# Fitting a minibinder to the helices of a glycosyltransferase-like domain

The surface this binder covered was mostly helical, with leucines, a valine and aromatic rings bordered by lysines and arginines. It belonged to a glycosyltransferase subfamily 4-like N-terminal domain-containing protein, and the 79-residue minibinder met it with two strands, a helix and several loops. All structures and binding effects described here were computed, not measured.

Target sequence: MFKVLHIWNTAGVASIIGKYMDRIYGTKSYIMMRRSFDKFGLTTYGDCFNDRAKLFLLRSLWKAKDFSLIHIHSLDKLVPVIRFLYPKKPIILHYHGSDIRGRWKEKRKYYSKADKVFVSSPDLLEGFKNEEAIYIPNPVDTELFYPRGIQRLRKAFHIYYNANDIAEILAKRYNLELVVHNREKEPIPYRKLGEILSKYEYYIDVKRSEGKVIKAISKTALEALACGCKVIKYDGEILKELPLENMPEEVIERIWLVYKDLIL

Starting binder: MKLKKPTIRIIRNTPDGIETLILKFEDDDPLPVEGAAKQLKVSGLVNIEPESSTIVSFFDEDGNEVVRVKGENKDEEED

Folding the sequences together gives this model.
């Protein structure tokens, strides 16, 4: 029985990986997350802890003893510590965005100690030297995000992320009414997001960080595609369907091959 | 007991020598030390390698050792 510990659940990705990996390949996956950082309910598989930072980190280090492989999300500073405590355990370090973007040189002291490094979008490969990281697309949980067969409003849904000005331009370009939602002021439970997305014909995927437009497709945009929305990207391109590479079965197969290679 | 700015020292005594890792926390977010030590004992971390031993020590901000957890591979009889 292959036991996988996922430490941290960035964007809910570890929950999706663990659920589908256990189902398809008969692994036993355990996802650990802090409740205070899971306000939208993204930990659909695994456990949330009320621990403060220090206790959570120590709990994850102690828990790692019982697992065959350690899959760390974002928390790269743990890699050297786990390597010290468990010199022979396989370690995968998985970056998801701002946890590595623009910080590749600074963070080399951490990811150089992992057996494999995953990145969730192609732009994150930019700062890695040849073959230091593997692109693993974000899986979409198609049990939560699927077309519901209802008539859609000819409107564009947009989750605010410092780019409402661009979202308005894009909506006007396509003659669409814009519906803007600020999740920080009015949280949307993750398990209800698919129902909400299914009410709209379009989703506008534009985000700005540090004054710059992020040139990556967000996980929410992929979820919108899975719900049957057309997605308008930051550059105005329209996506109409979820790419095959983001289907959970496809993502899990790619990860499983890496897991097998590391534990055999 | 809750420690602010704890230092955690992990010593591994291996056939190739003694290795030390120090985790020094500089913030005031308190660590409930009894809970942390209990999790360490339940995990069995101090008994991971048959040829190695591990000692984990918790120090307060003044450098006093408050708790020590040591592997005791011989408290269980071999049948």

Each mutant was made from, and compared with, the best design so far, called the reference. At first that was the starting binder.

## The second strand

The first mutant changed phenylalanine 25 to glycine, removing a ring that lay against the target's Lys54. It ranked worse and was set aside. No reliable binding position emerged, perhaps because glycine both uncovered the lysine's hydrocarbon stem and loosened the strand.

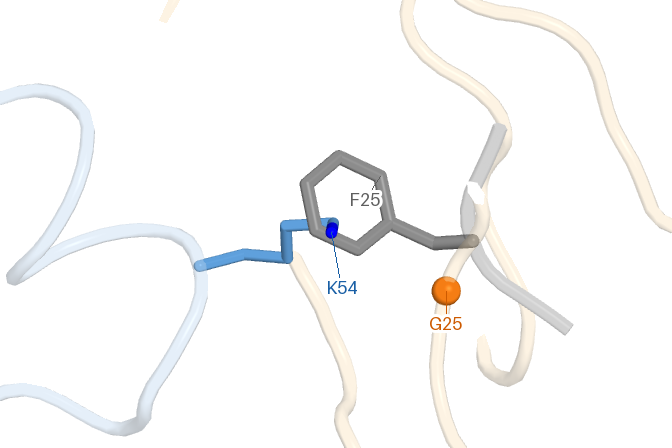
Phenylalanine 25 to glycine beside target Lys54, with the old side chain in gray, the new in orange and the target in blue. Each close-up shows one of several predicted models, with close polar atoms joined by dashes; the text follows the consensus of the predictions, so the two can differ.

On the same strand, leucine 21 to methionine altered a residue that touched the target's Val81 and Phe84. The predicted gain was large, and this mutant became the reference. Met21 kept the same partners, and its flexible, unbranched chain may have fitted them more comfortably. Elsewhere, binder Pro32 reached target Leu55, while binder Arg12 lost its hydrogen bond to the Phe84 backbone and binder Ile48 left target Tyr86.

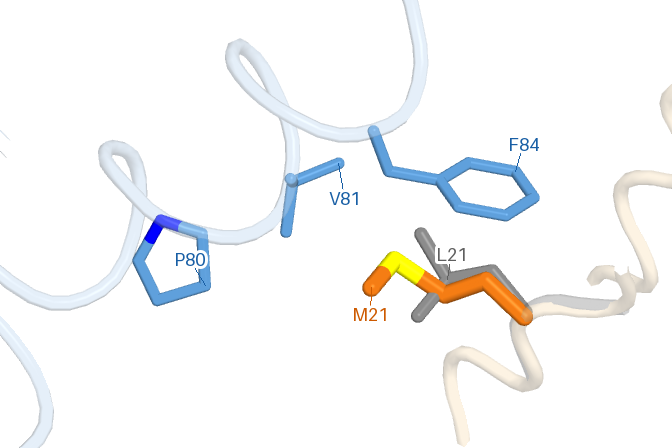
Leucine 21 to methionine, with target Pro80, Val81 and Phe84.

## The helix, its following loop and the first strand

Isoleucine 48 to tyrosine put a ring at a loop position that now had no consistent target contact. The mutant ranked worse. Yet Tyr48 lay against the target's Lys65 and Tyr86 and hydrogen-bonded to its Lys89, and the backbone of binder Ser43 bonded to Lys65. These added contacts did not explain the loss.

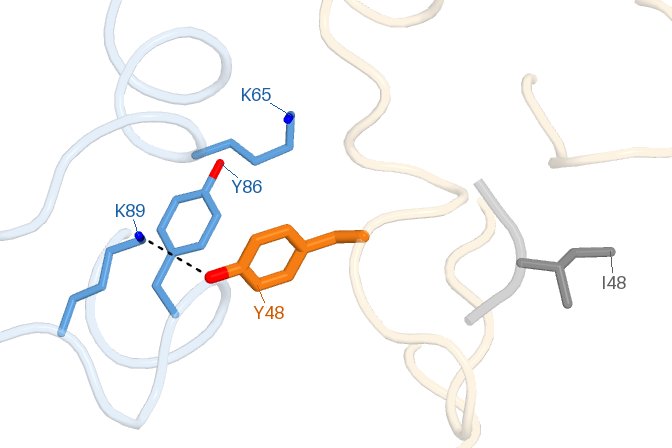
Isoleucine 48 to tyrosine near target Lys65, Tyr86 and Lys89, with the old binder overlaid on the new pose.

The next mutant paired leucine 40 to tyrosine with leucine 45 to lysine. Both leucines had touched the target's Trp62, and the one at 45 also reached its Leu85 and Tyr86. A large predicted loss followed, with no dependable placement of the binder. A bulky ring on the helix or a charge in this greasy patch could have been responsible, but the two effects could not be separated.

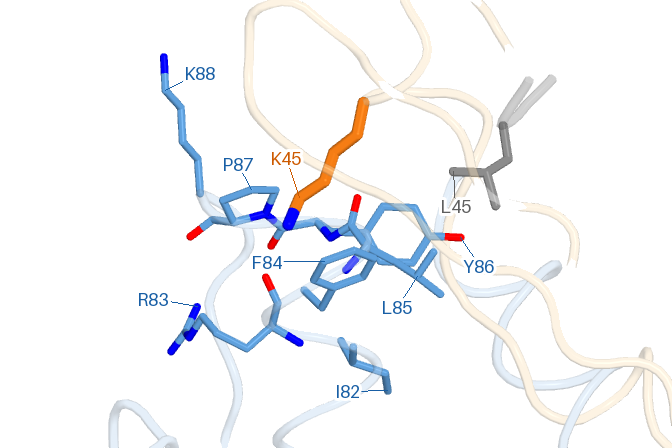
Leucine 45 to lysine, overlaid on the earlier pose near target Leu85, Tyr86 and their neighbours.

Arginine 12 to valine, on the first strand, came together with glutamine 39 to valine, on the helix. The arginine had rested on the target's Phe84 and Pro87, the glutamine on its Arg59. This pair ranked worse. The binder sat differently, with Val12 at target Leu55 and Val39 at target Val81 and Phe84, suggesting that the altered surface favored another, poorer arrangement.

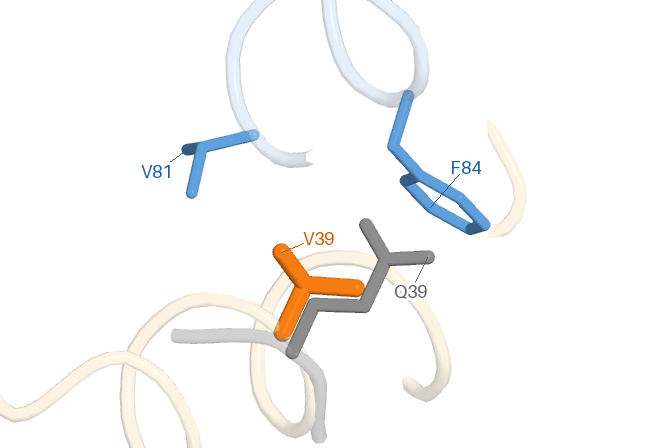
Glutamine 39 to valine beside target Val81 and Phe84, with the old binder overlaid on the new pose.

In the loop after the helix, glycine 44 to glutamate added a side chain where the binder only grazed target Lys65. It ranked far worse, and the complex could not be modelled convincingly. Glycine permits backbone angles that other residues find costly, so the loop may have needed that freedom more than an acid near the lysine.

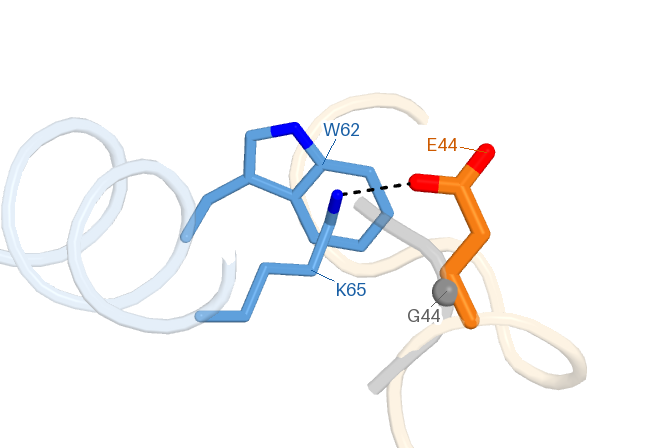
Glycine 44 to glutamate, with target Trp62 and Lys65.

Arginine 12 to valine was then made alone, again replacing the side chain that met target Phe84 and Pro87. The result was a predicted loss. Once more the binder took a different position, with Val12 on target Leu55. This replacement was therefore enough to move it without the change at 39, possibly because valine lacked arginine's reach.

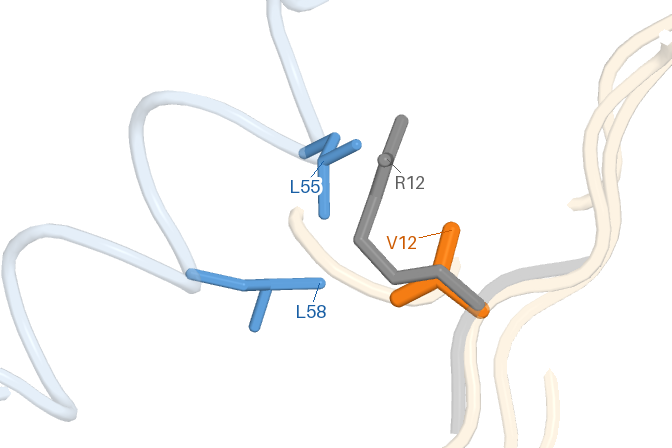
Arginine 12 to valine near target Leu55 and Leu58, with the old binder overlaid on the new pose.

## Around the target's Lys54 and Val81

Aspartate 28 to glycine affected a binder loop residue that made only glancing contact with target Lys54. The mutant ranked far worse and gave no trustworthy pose. So slight a contact hardly accounted for this, though the glycine may have slackened a loop whose Asp27 and Asp29 formed salt bridges with the target.

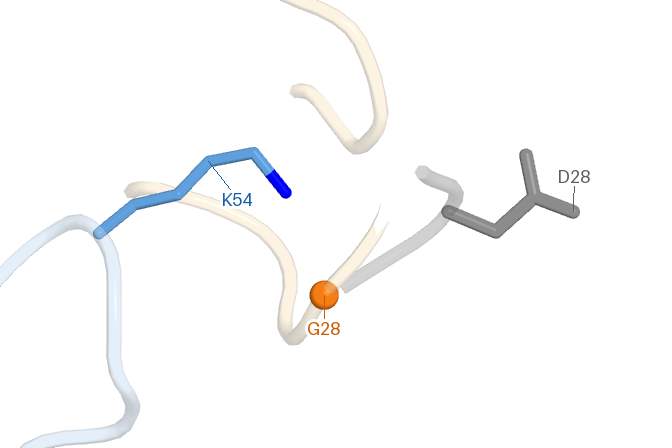
Aspartate 28 to glycine, overlaid on the earlier pose beside target Lys54.

Further along that loop, leucine 31 to isoleucine reshaped a side chain nestled among the target's Lys54, Leu55 and Leu58. The predicted loss was large, and the binder's position became uncertain. Since the two residues are equal in size, the likely problem was shape: isoleucine branches closer to the backbone.

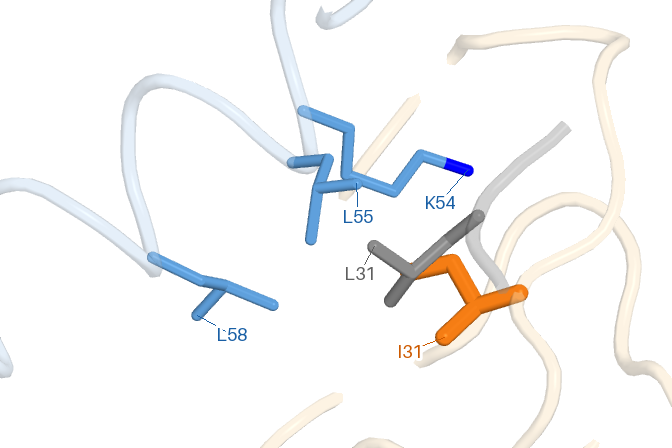
Leucine 31 to isoleucine among target Lys54, Leu55 and Leu58.

Methionine 21 to tyrosine returned to the strand position facing target Val81 and Phe84. It ranked far worse, so methionine stayed. The ring kept those partners and added target Pro80, but the binder shifted: its Arg12 left target Pro87, its Pro32 left target Leu55, and its Ala36 backbone lost a hydrogen bond to target Trp62. Tyrosine was probably too bulky and rigid to fit without disturbing the rest.

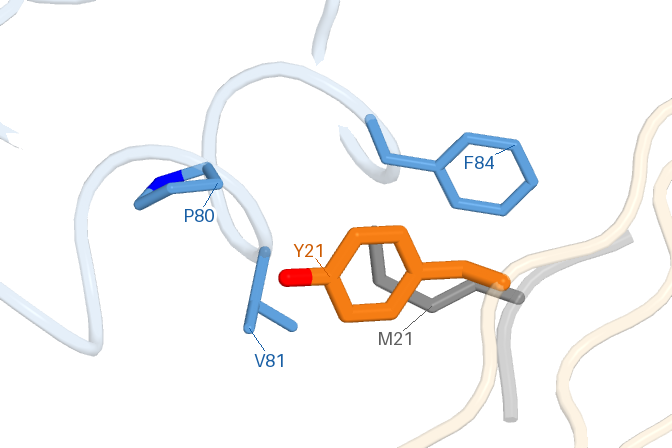
Methionine 21 to tyrosine, with target Pro80, Val81 and Phe84.

## Around the target's Tyr86 and Pro87

Leucine 45 to valine was combined with isoleucine 48 to tyrosine. The leucine had touched the target's Trp62, Leu85 and Tyr86, whereas the isoleucine had no regular partner. The combination ranked better and became the reference.

Val45 kept Trp62 and Leu85, while Tyr48 took over Tyr86 and met target Lys65. Other contacts rearranged too, with binder Gln39 moving from target Arg59 to Trp62 and binder Phe58 reaching target Leu58. Because the tyrosine alone had ranked worse, the smaller valine may have made room for it, although valine was never tested by itself.

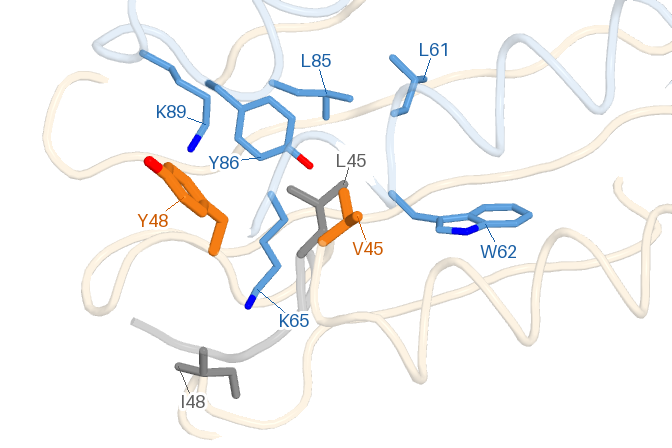
Leucine 45 to valine and isoleucine 48 to tyrosine, near target Trp62, Lys65, Leu85 and Tyr86.

On this new reference, arginine 12 to isoleucine replaced the residue lying across target Phe84 and Pro87. A large predicted loss resulted, and no clear binding arrangement remained. As with valine, a shorter, branched hydrocarbon seemed a poor substitute for arginine's long stem and charged tip.

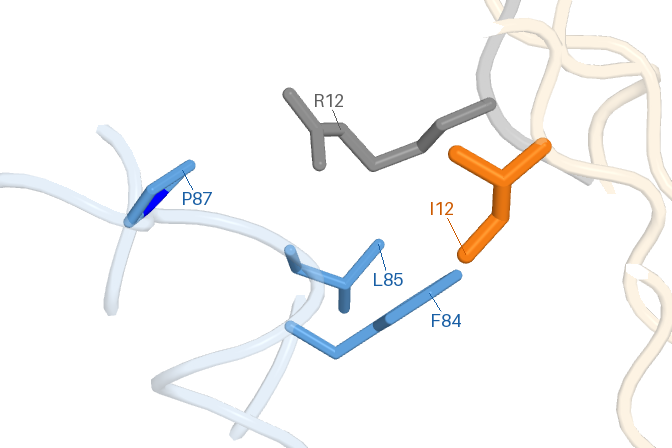
Arginine 12 to isoleucine, overlaid on the earlier pose near target Phe84, Leu85 and Pro87.

## Facing the target's Leu55 and Phe84

Glycine 35 to glutamate changed a binder helix position that had no lasting contact with the target. It brought a predicted gain and was carried forward. Glu35 settled against target Leu55, and the binder regained the Pro32 contact and Ala36 backbone bond that had lapsed with the replacements at 45 and 48, while giving up some others. Glutamate favors helices more than glycine does, so a steadier helix may have contributed alongside the new contact.

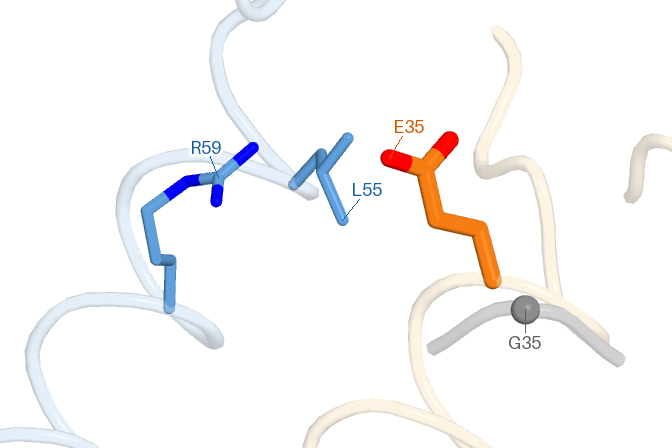
Glycine 35 to glutamate, with target Leu55 and Arg59.

On the second strand, glutamate 19 to histidine exchanged a side chain that leaned on target Phe84. The ranking was essentially unchanged, and the reference stood. His19 touched the same ring, and binder Arg12 recovered its hydrogen bond to the Phe84 backbone. The negative charge apparently mattered little here.

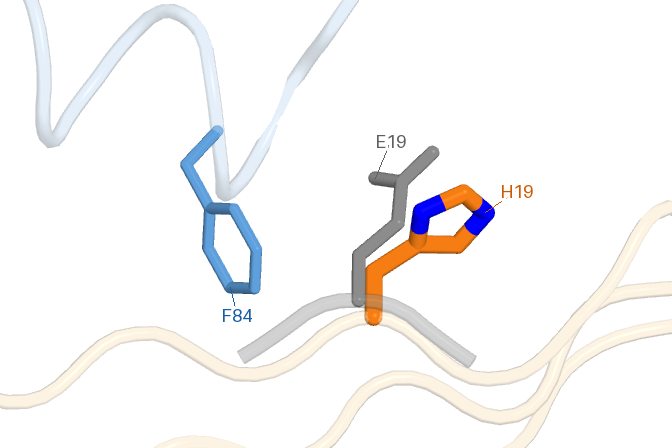
Glutamate 19 to histidine beside target Phe84.

## The loops facing the target's Lys65 and Arg52

Valine 45 to arginine altered a residue then in contact with the target's Trp62, Lys65 and Tyr86. This mutant ranked far worse. Arg45 kept only Lys65, and binder Ser43 and Tyr48 lost their hold on that lysine. New contacts elsewhere, including a hydrogen bond from binder Gln39 to target Arg59, did not compensate. A long, positive side chain probably suited neither the hydrophobic patch nor the nearby lysine, consistent with the earlier pair that put lysine at 45.

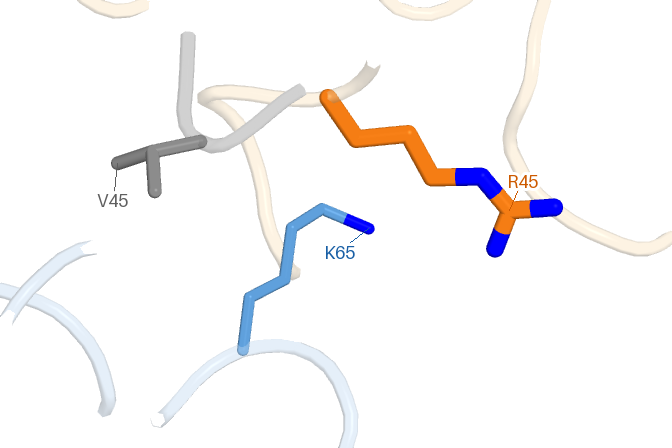
Valine 45 to arginine beside target Lys65, with the old binder overlaid on the new pose.

Tyrosine 48 to tryptophan enlarged the ring resting against target Lys65, Tyr86 and Lys89. It ranked about level with the reference, so tyrosine was retained. Trp48 met the same residues, suggesting that either ring covered the available surface.

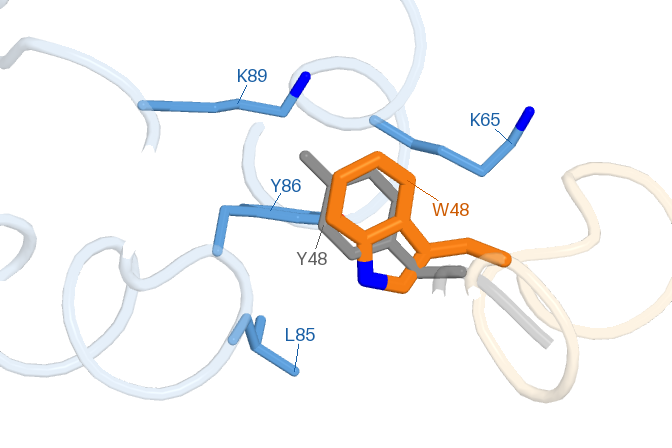
Tyrosine 48 to tryptophan, with target Lys65, Leu85, Tyr86 and Lys89.

Aspartate 29 to glutamate lengthened a residue that formed a salt bridge with target Arg52 and bonded through its backbone to target Lys54. There was no clear predicted gain or loss, and aspartate stayed. Glu29 still touched Arg52 but traded the salt bridge for hydrogen bonds to the backbone of target Ala53 and Lys54, while binder Pro30 left Arg52. These changes may have roughly cancelled.

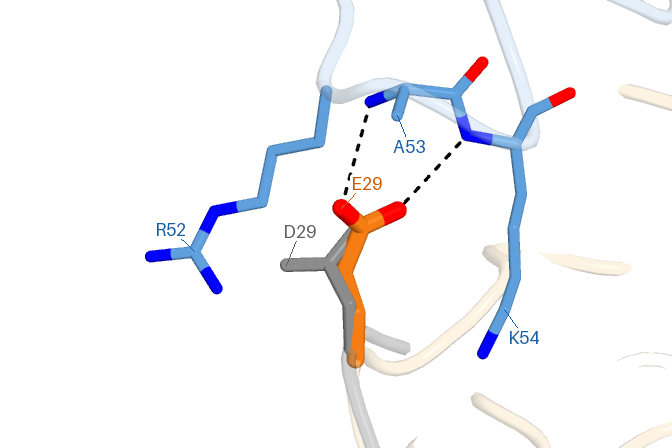
Aspartate 29 to glutamate, with target Arg52, Ala53 and Lys54.

## The whole interface

The best design carried leucine 21 to methionine, glycine 35 to glutamate, leucine 45 to valine and isoleucine 48 to tyrosine. It ranked far better than the start, and its interface was predicted with confidence.

Final binder: MKLKKPTIRIIRNTPDGIETMILKFEDDDPLPVEEAAKQLKVSGVVNYEPESSTIVSFFDEDGNEVVRVKGENKDEEED

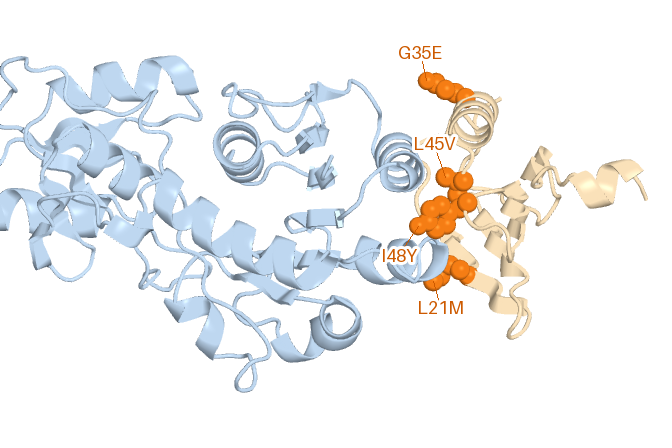
The final complex, with the target in pale blue, the binder in pale orange and side chains that differ from the start as orange spheres.

Around the target's Val81 and Phe84, the predictions favored long, flexible binder side chains: methionine over leucine or tyrosine at 21, and arginine over valine or isoleucine at 12. Near the target's Arg52, Lys54 and Leu55, they favored keeping the binder's Phe25, Leu31 and acidic loop, with glutamate in place of glycine at helix position 35. Over the target's Trp62 and Tyr86, the preferred binder combined Leu40 with a small hydrophobic residue at 45 and an aromatic one at 48.

There was some latitude, since histidine at binder position 19, glutamate at 29 and tryptophan at 48 each left the ranking about the same. The predictions argued against a positive charge at 45, against glycine at 25 or 28, and against trading the loop glycine at 44 for glutamate. Added contacts were not enough on their own, and the favored side chains appeared to be those that also suited the binder's backbone and their neighbours.